Q: The target is deoxycytidine triphosphate deaminase from Candidatus Fermentithermobacillaceae bacterium.

Target sequence: MLLTDSDIMDEVLAKNMIQPFVEDMVEEGISYGLGSFGYDLRLGSDFYIFDGDQGDVVDPKSFNENIGDKIESNAPVLLSPNSFMLGHAVEKLTMPDNVVGICVGKSTYARSGLVVNITPVEPGWKGYLTIEMSNTTNSPIKVYPQEGIAQILFFKGDYPRKSYEDREGKYQNQEKTFYFSKI

Starting minibinder: MKEFISKDGKYILVAKEKENNGTKRYSATLKKADTDKPVGYQNFNEKQYKKFVAKQEKEGIDDYVKIFQ

Backbone model:
């Protein structure tokens, strides 16, 4: 069942599901905070940028951290054409064992040509989301740290047979930064 | 490394080329001249960077500054 704003508030009060929690939508800049049926997450300040001029093969089974550049910025970032970057959410998530999160990039960025990709947030997962951003256009795209980046929808069900923690998930307890691909 | 100043003297653009493990990376940081506070960042490939720098040398940085205002 898709959680409403009051259902999300209940999970925050009971389990601190979203931390920090902004219980109203903040409209200054690209919006963030609590919506009617989801939560708009903020983009953090740590980034890893791949530029498109590299000759190297990117192997997800053997990720080379030297093909890009690590930056920290609270100022806007222009993501150049055909570039990819990793970022992170400002909010820490603590997922109940029966709640899954589905993330979608905010329409402001989608209409600007920025592809925001976040894989499903598993029940029982705890940490800061890694946010994957791609500019496949021929124009640079202005990206705003500390403003809204993606909406998360929460779906509550029955308890699974095995939780993320029971499976010893490889991205459990991610710190407030981005994370590279792992096997 | 190249530096540029806005016409009003309030902004400095720093254009950098770096090399790490044989991979060249190109970037620019815009910052306030009085506080050194960053106001914008951009990555480039080599072709984009060369065009960018040439444009700033020819026209100055005021149009670029407006992107971050």
């Amino acid at each position: 069942m898709l959680l409403t704003d009051s259902d999300i508030m209940d999970e925050v009060l009971a389990k601190n599901m979203i931390q920090p929690f902004v219980e109203d939508m903040v409209e200054e800049g690209i919006s963030y905070g609590l919506g009617s049926f989801g939560y708009d997450l903020r983009l953090g300040s740590d980034f890893y940028i791949f530029d498109g001029d590299q000759g190297d093969v990117v192997d997800p089974k053997s990720f080379n951290e030297n093909i890009g550049d690590k930056i920290e910025s609270n100022a806007p970032v222009l993501l150049s054409p055909n570039s990819f970057m990793l970022g992170h959410a400002v909010e820490k998530l603590t997922m109940p064992d029966n709640v899954v999160g589905i993330c979608v990039g905010k329409s402001t960025y989608a209409r600007s040509g920025l592809v925001v990709n976040i894989t499903p947030v598993e029940p029982g997962w705890k940490g800061y989301l890694t946010i994957e951003m791609s500019n496949t256009t021929n124009s640079p795209i202005k990206v705003y740290p500390q403003e809204g980046i993606a909406q998360i929808l929460f779906f509550k069900g029955d308890y699974p047979r095995k939780s993320y923690e029971d499976r010893e998930g490889k991205y459990q307890n991610q710190e407030k930064t981005f994370y590279f691909s792992k096997i | 490394m190249k530096e540029f100043i806005s016409k009003d003297g309030k902004y400095i653009l720093v254009a950098k080329e770096k090399e790490n493990n044989g991979t060249k990376r190109y970037s620019a940081t815009l910052k306030k001249a009085d506080t050194d506070k960053p106001v914008g960042y951009q990555n480039f490939n080599e072709k984009q960077y060369k065009k960018f720098v040439a444009k700033q040398e020819k026209e100055g940085i005021d149009d670029y500054v407006k992107i971050f205002q």

A: All structures and outcomes here come from a structural model and, though plausible, have not been checked by experiment.

Q: What does R25Y/Q42L do to the binder?

A: It is predicted to destabilize the complex greatly. In the starting design, R25 forms a salt bridge with target D69, while Q42 lies against target L78 and hydrogen-bonds to S80. The new side chains lack that charge and that amide, a possible cause, but the variant cannot be placed reliably, so its contacts are unknown.

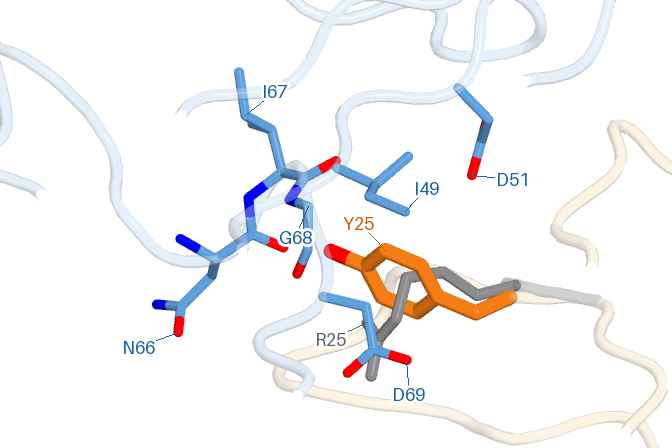
R25Y, overlaid on the earlier design's pose near D51 and D69, with the old side chain gray, the new one orange and target residues blue. Throughout, dashed lines are the polar contacts of just the one model drawn; the discussion ignores those that don't recur across predictions.

Q: What about T23Y/N43R?

A: This is a better predicted binder and becomes the working design. T23 only grazes the target, whereas Y23 reaches across target Q54, D56 and N66 and hydrogen-bonds to D56 and N64. R43 gives up the asparagine's bond to target S83, but keeps a backbone bond to S80 and adds a salt bridge with D51. Either swap could be responsible, as both suit this acidic, polar surface.

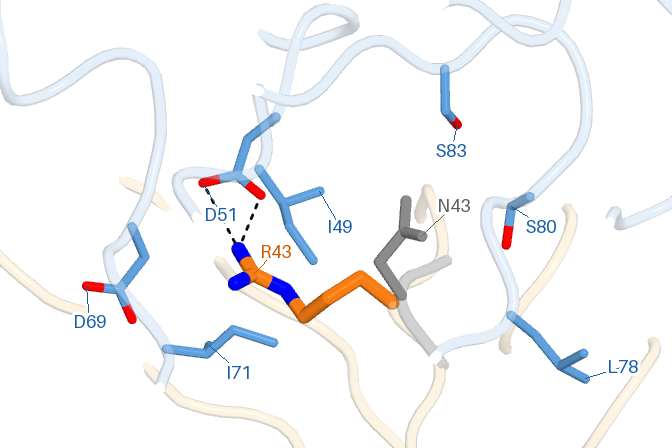
N43R among target I49, D51, D69, S80 and S83.

Q: And adding N21S/Y23L/E46M?

A: Predicted binding weakens, so the swaps are dropped. Leucine cannot make Y23's hydrogen bonds to target D56 and N64, and the shorter S21 loses the bond to target N66. Binder position 46 is marginal before and after. The lost polar contacts are the likely cost.

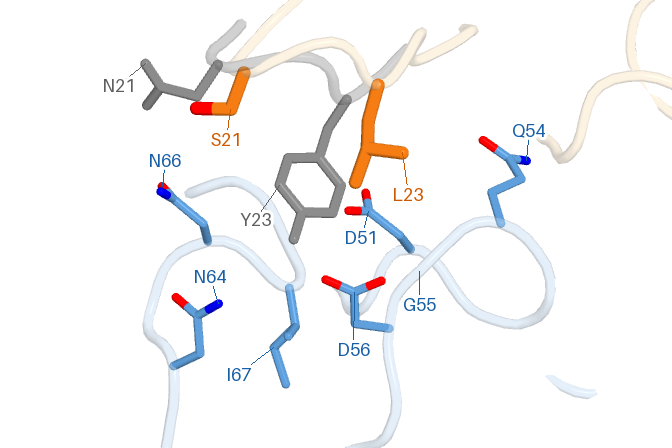
Y23L and N21S near target Q54, D56, N64 and N66.

Q: How does D36G/Q42V/I67L fare?

A: It is a far poorer predicted binder. V42 still touches target L78 but cannot hydrogen-bond to S80. L67 keeps its backbone bond to target K142 yet loses the isoleucine's contact with L78. Binder position 36 makes no lasting contact, though glycine might loosen its loop. The blame cannot be divided among them.

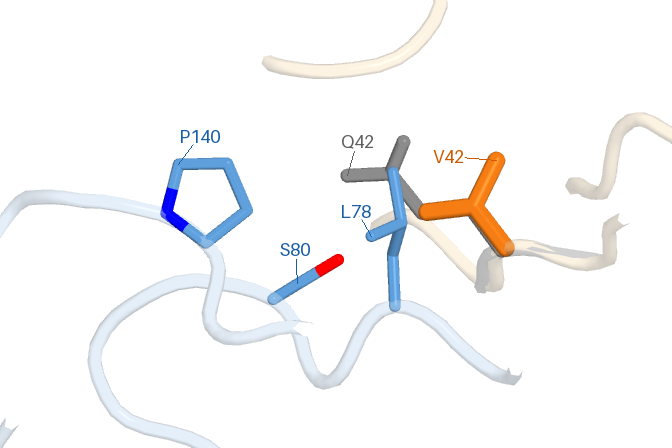
Q42V beside target L78, S80 and P140.

Q: What happens with Y23N/R25N/N45H?

A: The swaps are predicted to destabilize the complex. H45 gains hydrogen bonds to target D53, S83 and the backbone of P81 and N82. However, N23 no longer bonds to target D56 and N64, and N25 loses the arginine's salt bridge, which in the working design is with target D51. Shortening these side chains probably costs more than the histidine adds.

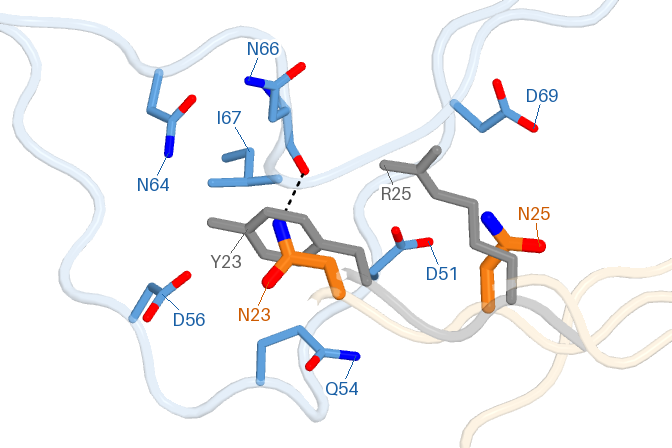
Y23N and R25N near target D51, D56, N64, N66 and D69.

Q: What comes of G22Y/Y23L/F44L?

A: A much poorer predicted binder. L23 retains only target Q54 from the tyrosine's partners, and binder N21 loses its bond to target N66. Y22 finds no stable contact, and position 44 just brushes target S80 either way. Beyond the loss of Y23, replacing a loop glycine may strain the binder.

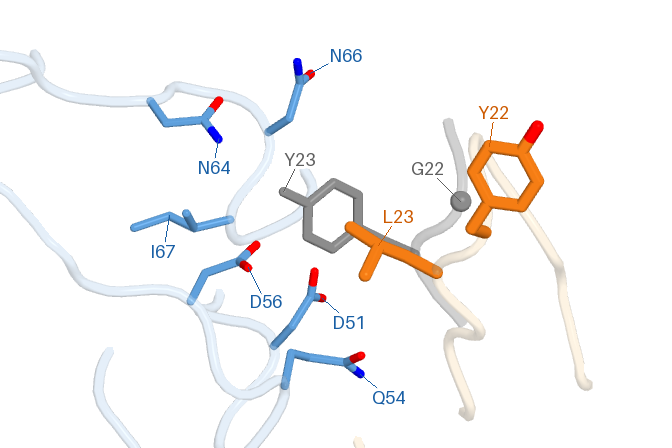
Y23L and G22Y near target Q54, D56, N64 and N66.

Q: And Y41M alone?

A: Predicted stability is essentially unchanged, and the working design keeps Y41. Methionine preserves the contact with target I71 and adds V77, while binder R43 gains contact with target D69. Position 41's backbone-to-backbone hydrogen bonds with target P76 and L78 persist, which may be why the ring is dispensable.

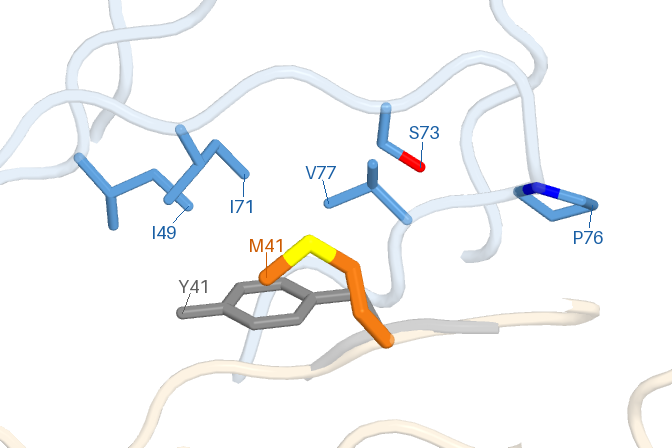
Y41M beside target I71, P76 and V77.

Q: What about N21K/V39A/Y41M?

A: This combination is predicted to stabilize the complex and becomes the working design. M41 behaves as it does alone. K21 stays against target N66 without the former hydrogen bond, and A39, like the valine, only skims target A75 and P76. Since Y41M alone is neutral, the other swaps probably contribute. Lysine might suit the acidic surroundings, but the contacts do not explain the gain.

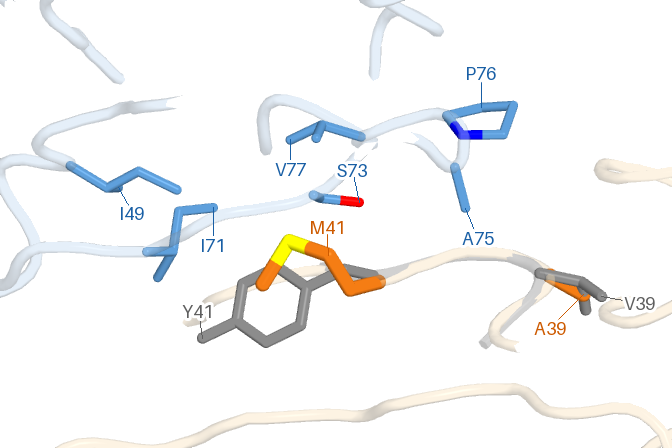
Y41M and V39A near target I71, A75, P76 and V77.

Q: How does R25M/R43K compare?

A: It is a poorer predicted binder. M25 remains against target G68 and D69 but loses the salt bridge with D51 and the hydrogen bonds to the backbone of N66 and G68. R43 bridges both target D51 and D69, whereas K43 bridges only D69. Neither position now engages D51, a plausible reason for the decline.

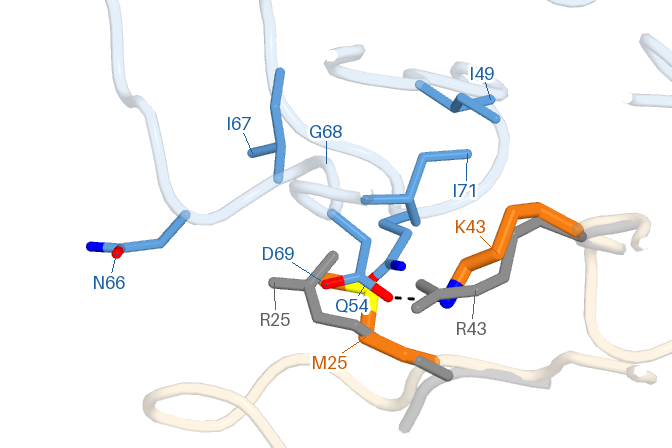
R43K and R25M near target I49, N66, G68 and D69.

Q: And Q48M/F68Y?

A: The pair is predicted to destabilize the complex. M48 rests against target S80 but lacks the glutamine's hydrogen bond to the backbone of P81. Y68 covers target P76 and L78 just as phenylalanine does. The missing bond may matter, or the added hydroxyl may suit that nonpolar patch poorly.

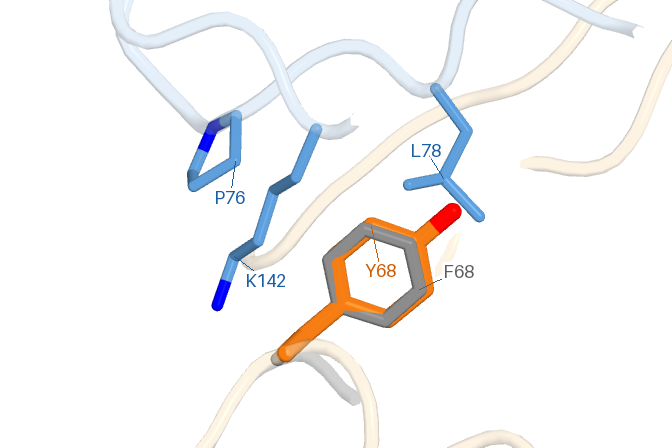
F68Y beside target P76, L78 and K142.

Q: What does R25H do?

A: It is about an equal predicted binder, and R25 stays. Histidine trades the salt bridge with target D51 for a hydrogen bond and still touches G68 and D69, though the bonds to the target backbone go. Binder K24 gains a backbone bond to target Q54, and M41 reaches target S73, perhaps compensating. A salt bridge from position 25 thus seems optional.

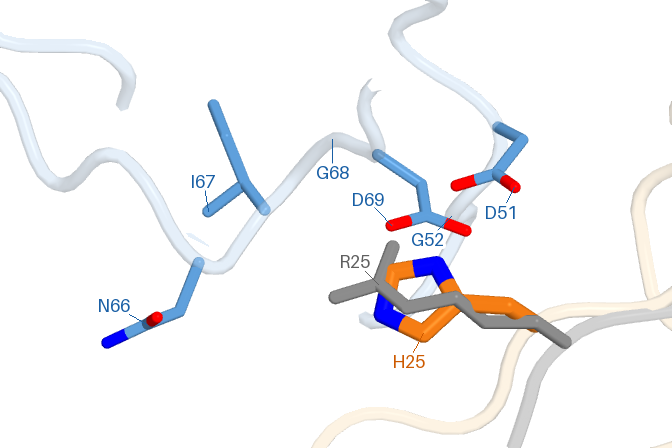
R25H among target D51, N66, G68 and D69.

Q: What about K24Y/E46R?

A: Predicted stability hardly moves, and neither swap is kept. R46 removes a negative charge near target D53 and bonds to it through the backbone, without forming a salt bridge. Binder position 24 stays peripheral, and K21 loses contact with target N66. Relieving the repulsion brings no evident net benefit in this pairing.

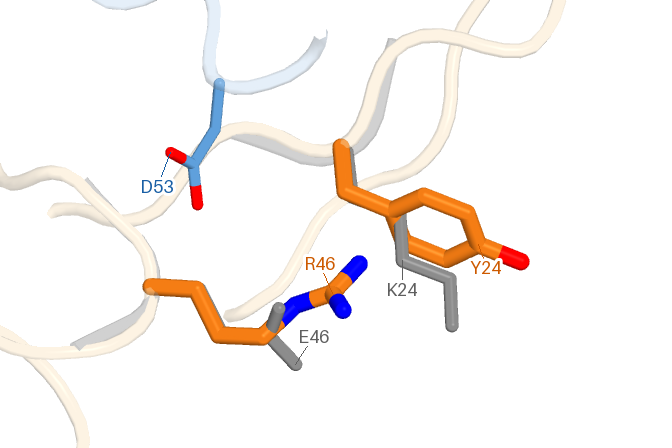
E46R and K24Y with target D53.

Q: And K18F?

A: It gives a better predicted binder, the new working design. Both lysine and phenylalanine scarcely reach target D69, so direct contacts do not account for this. Binder R25 gains a hydrogen bond to the backbone of target I67 and loses its packing against G68, which suggests an indirect effect from the neighboring strand.

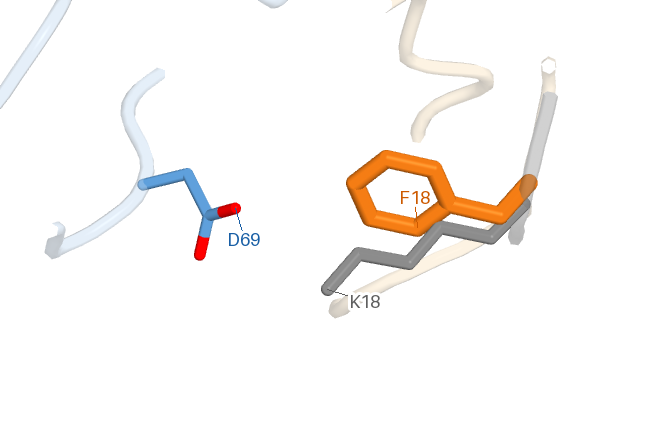
K18F near target D69.

Q: What does R25Y do by itself?

A: It is predicted to destabilize the complex sharply. Tyrosine touches target D51, G52, G68 and D69 and still bonds to the backbone of N66 and G68. But the D51 salt bridge and the bond to I67's backbone vanish, and binder Y23 loses contact with target I67. Given that histidine is tolerated, lost charge alone seems insufficient as an explanation. The larger ring may fit poorly and, unlike histidine, makes no hydrogen bond to D51.

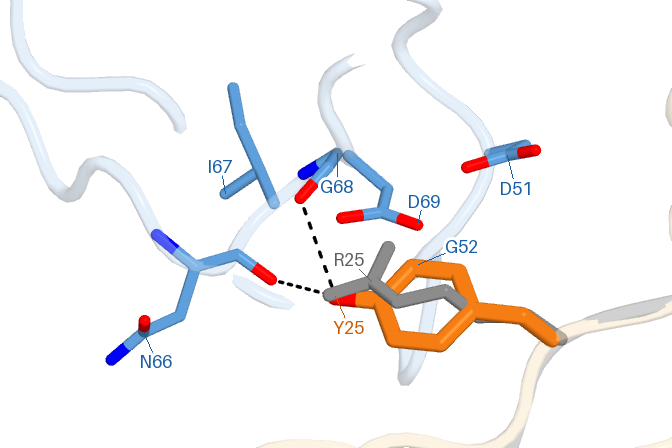
R25Y among target D51, G52, N66, I67, G68 and D69.

Q: How about Y23Q/P38L/A39P?

A: The result is a far poorer predicted binder. Q23 hydrogen-bonds to target D56 and the backbone of N66, but loses the N64 bond and the ring's contact with G52, Q54 and I67. A new bond from binder N20 to target D69 does not rescue it. Binder positions 38 and 39 remain marginal, although moving the proline into the strand could distort it.

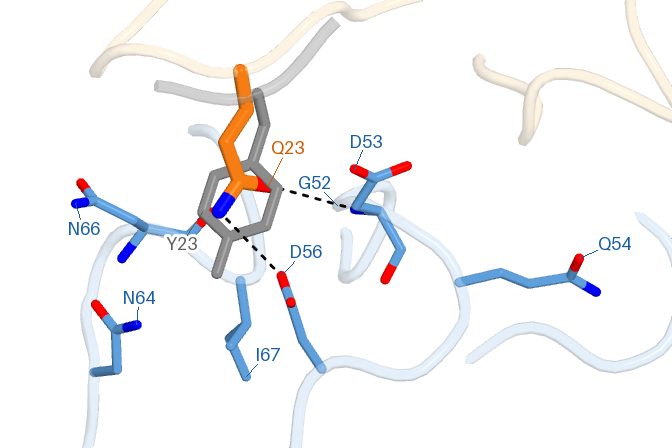
Y23Q among target G52, Q54, D56, N64, N66 and I67.

Q: Which design is best overall?

A: The one carrying K18F/N21K/T23Y/V39A/Y41M/N43R, a far better predicted binder than the start.

Its sequence: MKEFISKDGKYILVAKEFENKGYKRYSATLKKADTDKPAGMQRFNEKQYKKFVAKQEKEGIDDYVKIFQ

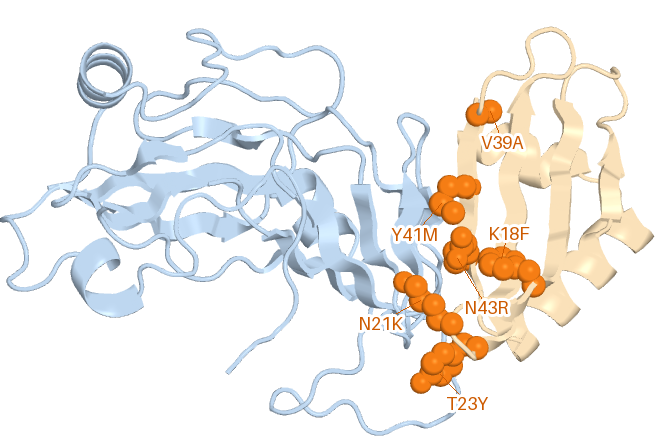
The final complex, with the target pale blue, the binder pale orange and side chains that differ from the start as orange spheres.

Q: What does this target want from a binder?

A: Facing the target's acidic patch, the predictions favor arginine at binder positions 25 and 43 to engage D51 and D69, with histidine tolerated at 25. They favor tyrosine at 23, combining a broad ring with hydrogen bonds to target D56 and N64.

Along the target's strand edge, binder position 41 pairs backbones with P76 and L78 and accepts methionine or tyrosine. Binder Y64, I67 and F68 supply nonpolar cover for target L78, while Q42 and Q48 hydrogen-bond to target S80 and P81. Phenylalanine at binder position 18 helps, apparently indirectly.

The predictions disfavor tyrosine at 25. Designs with smaller residues at 23, or nonpolar ones at 42 or 48, also fare worse, though always alongside other swaps.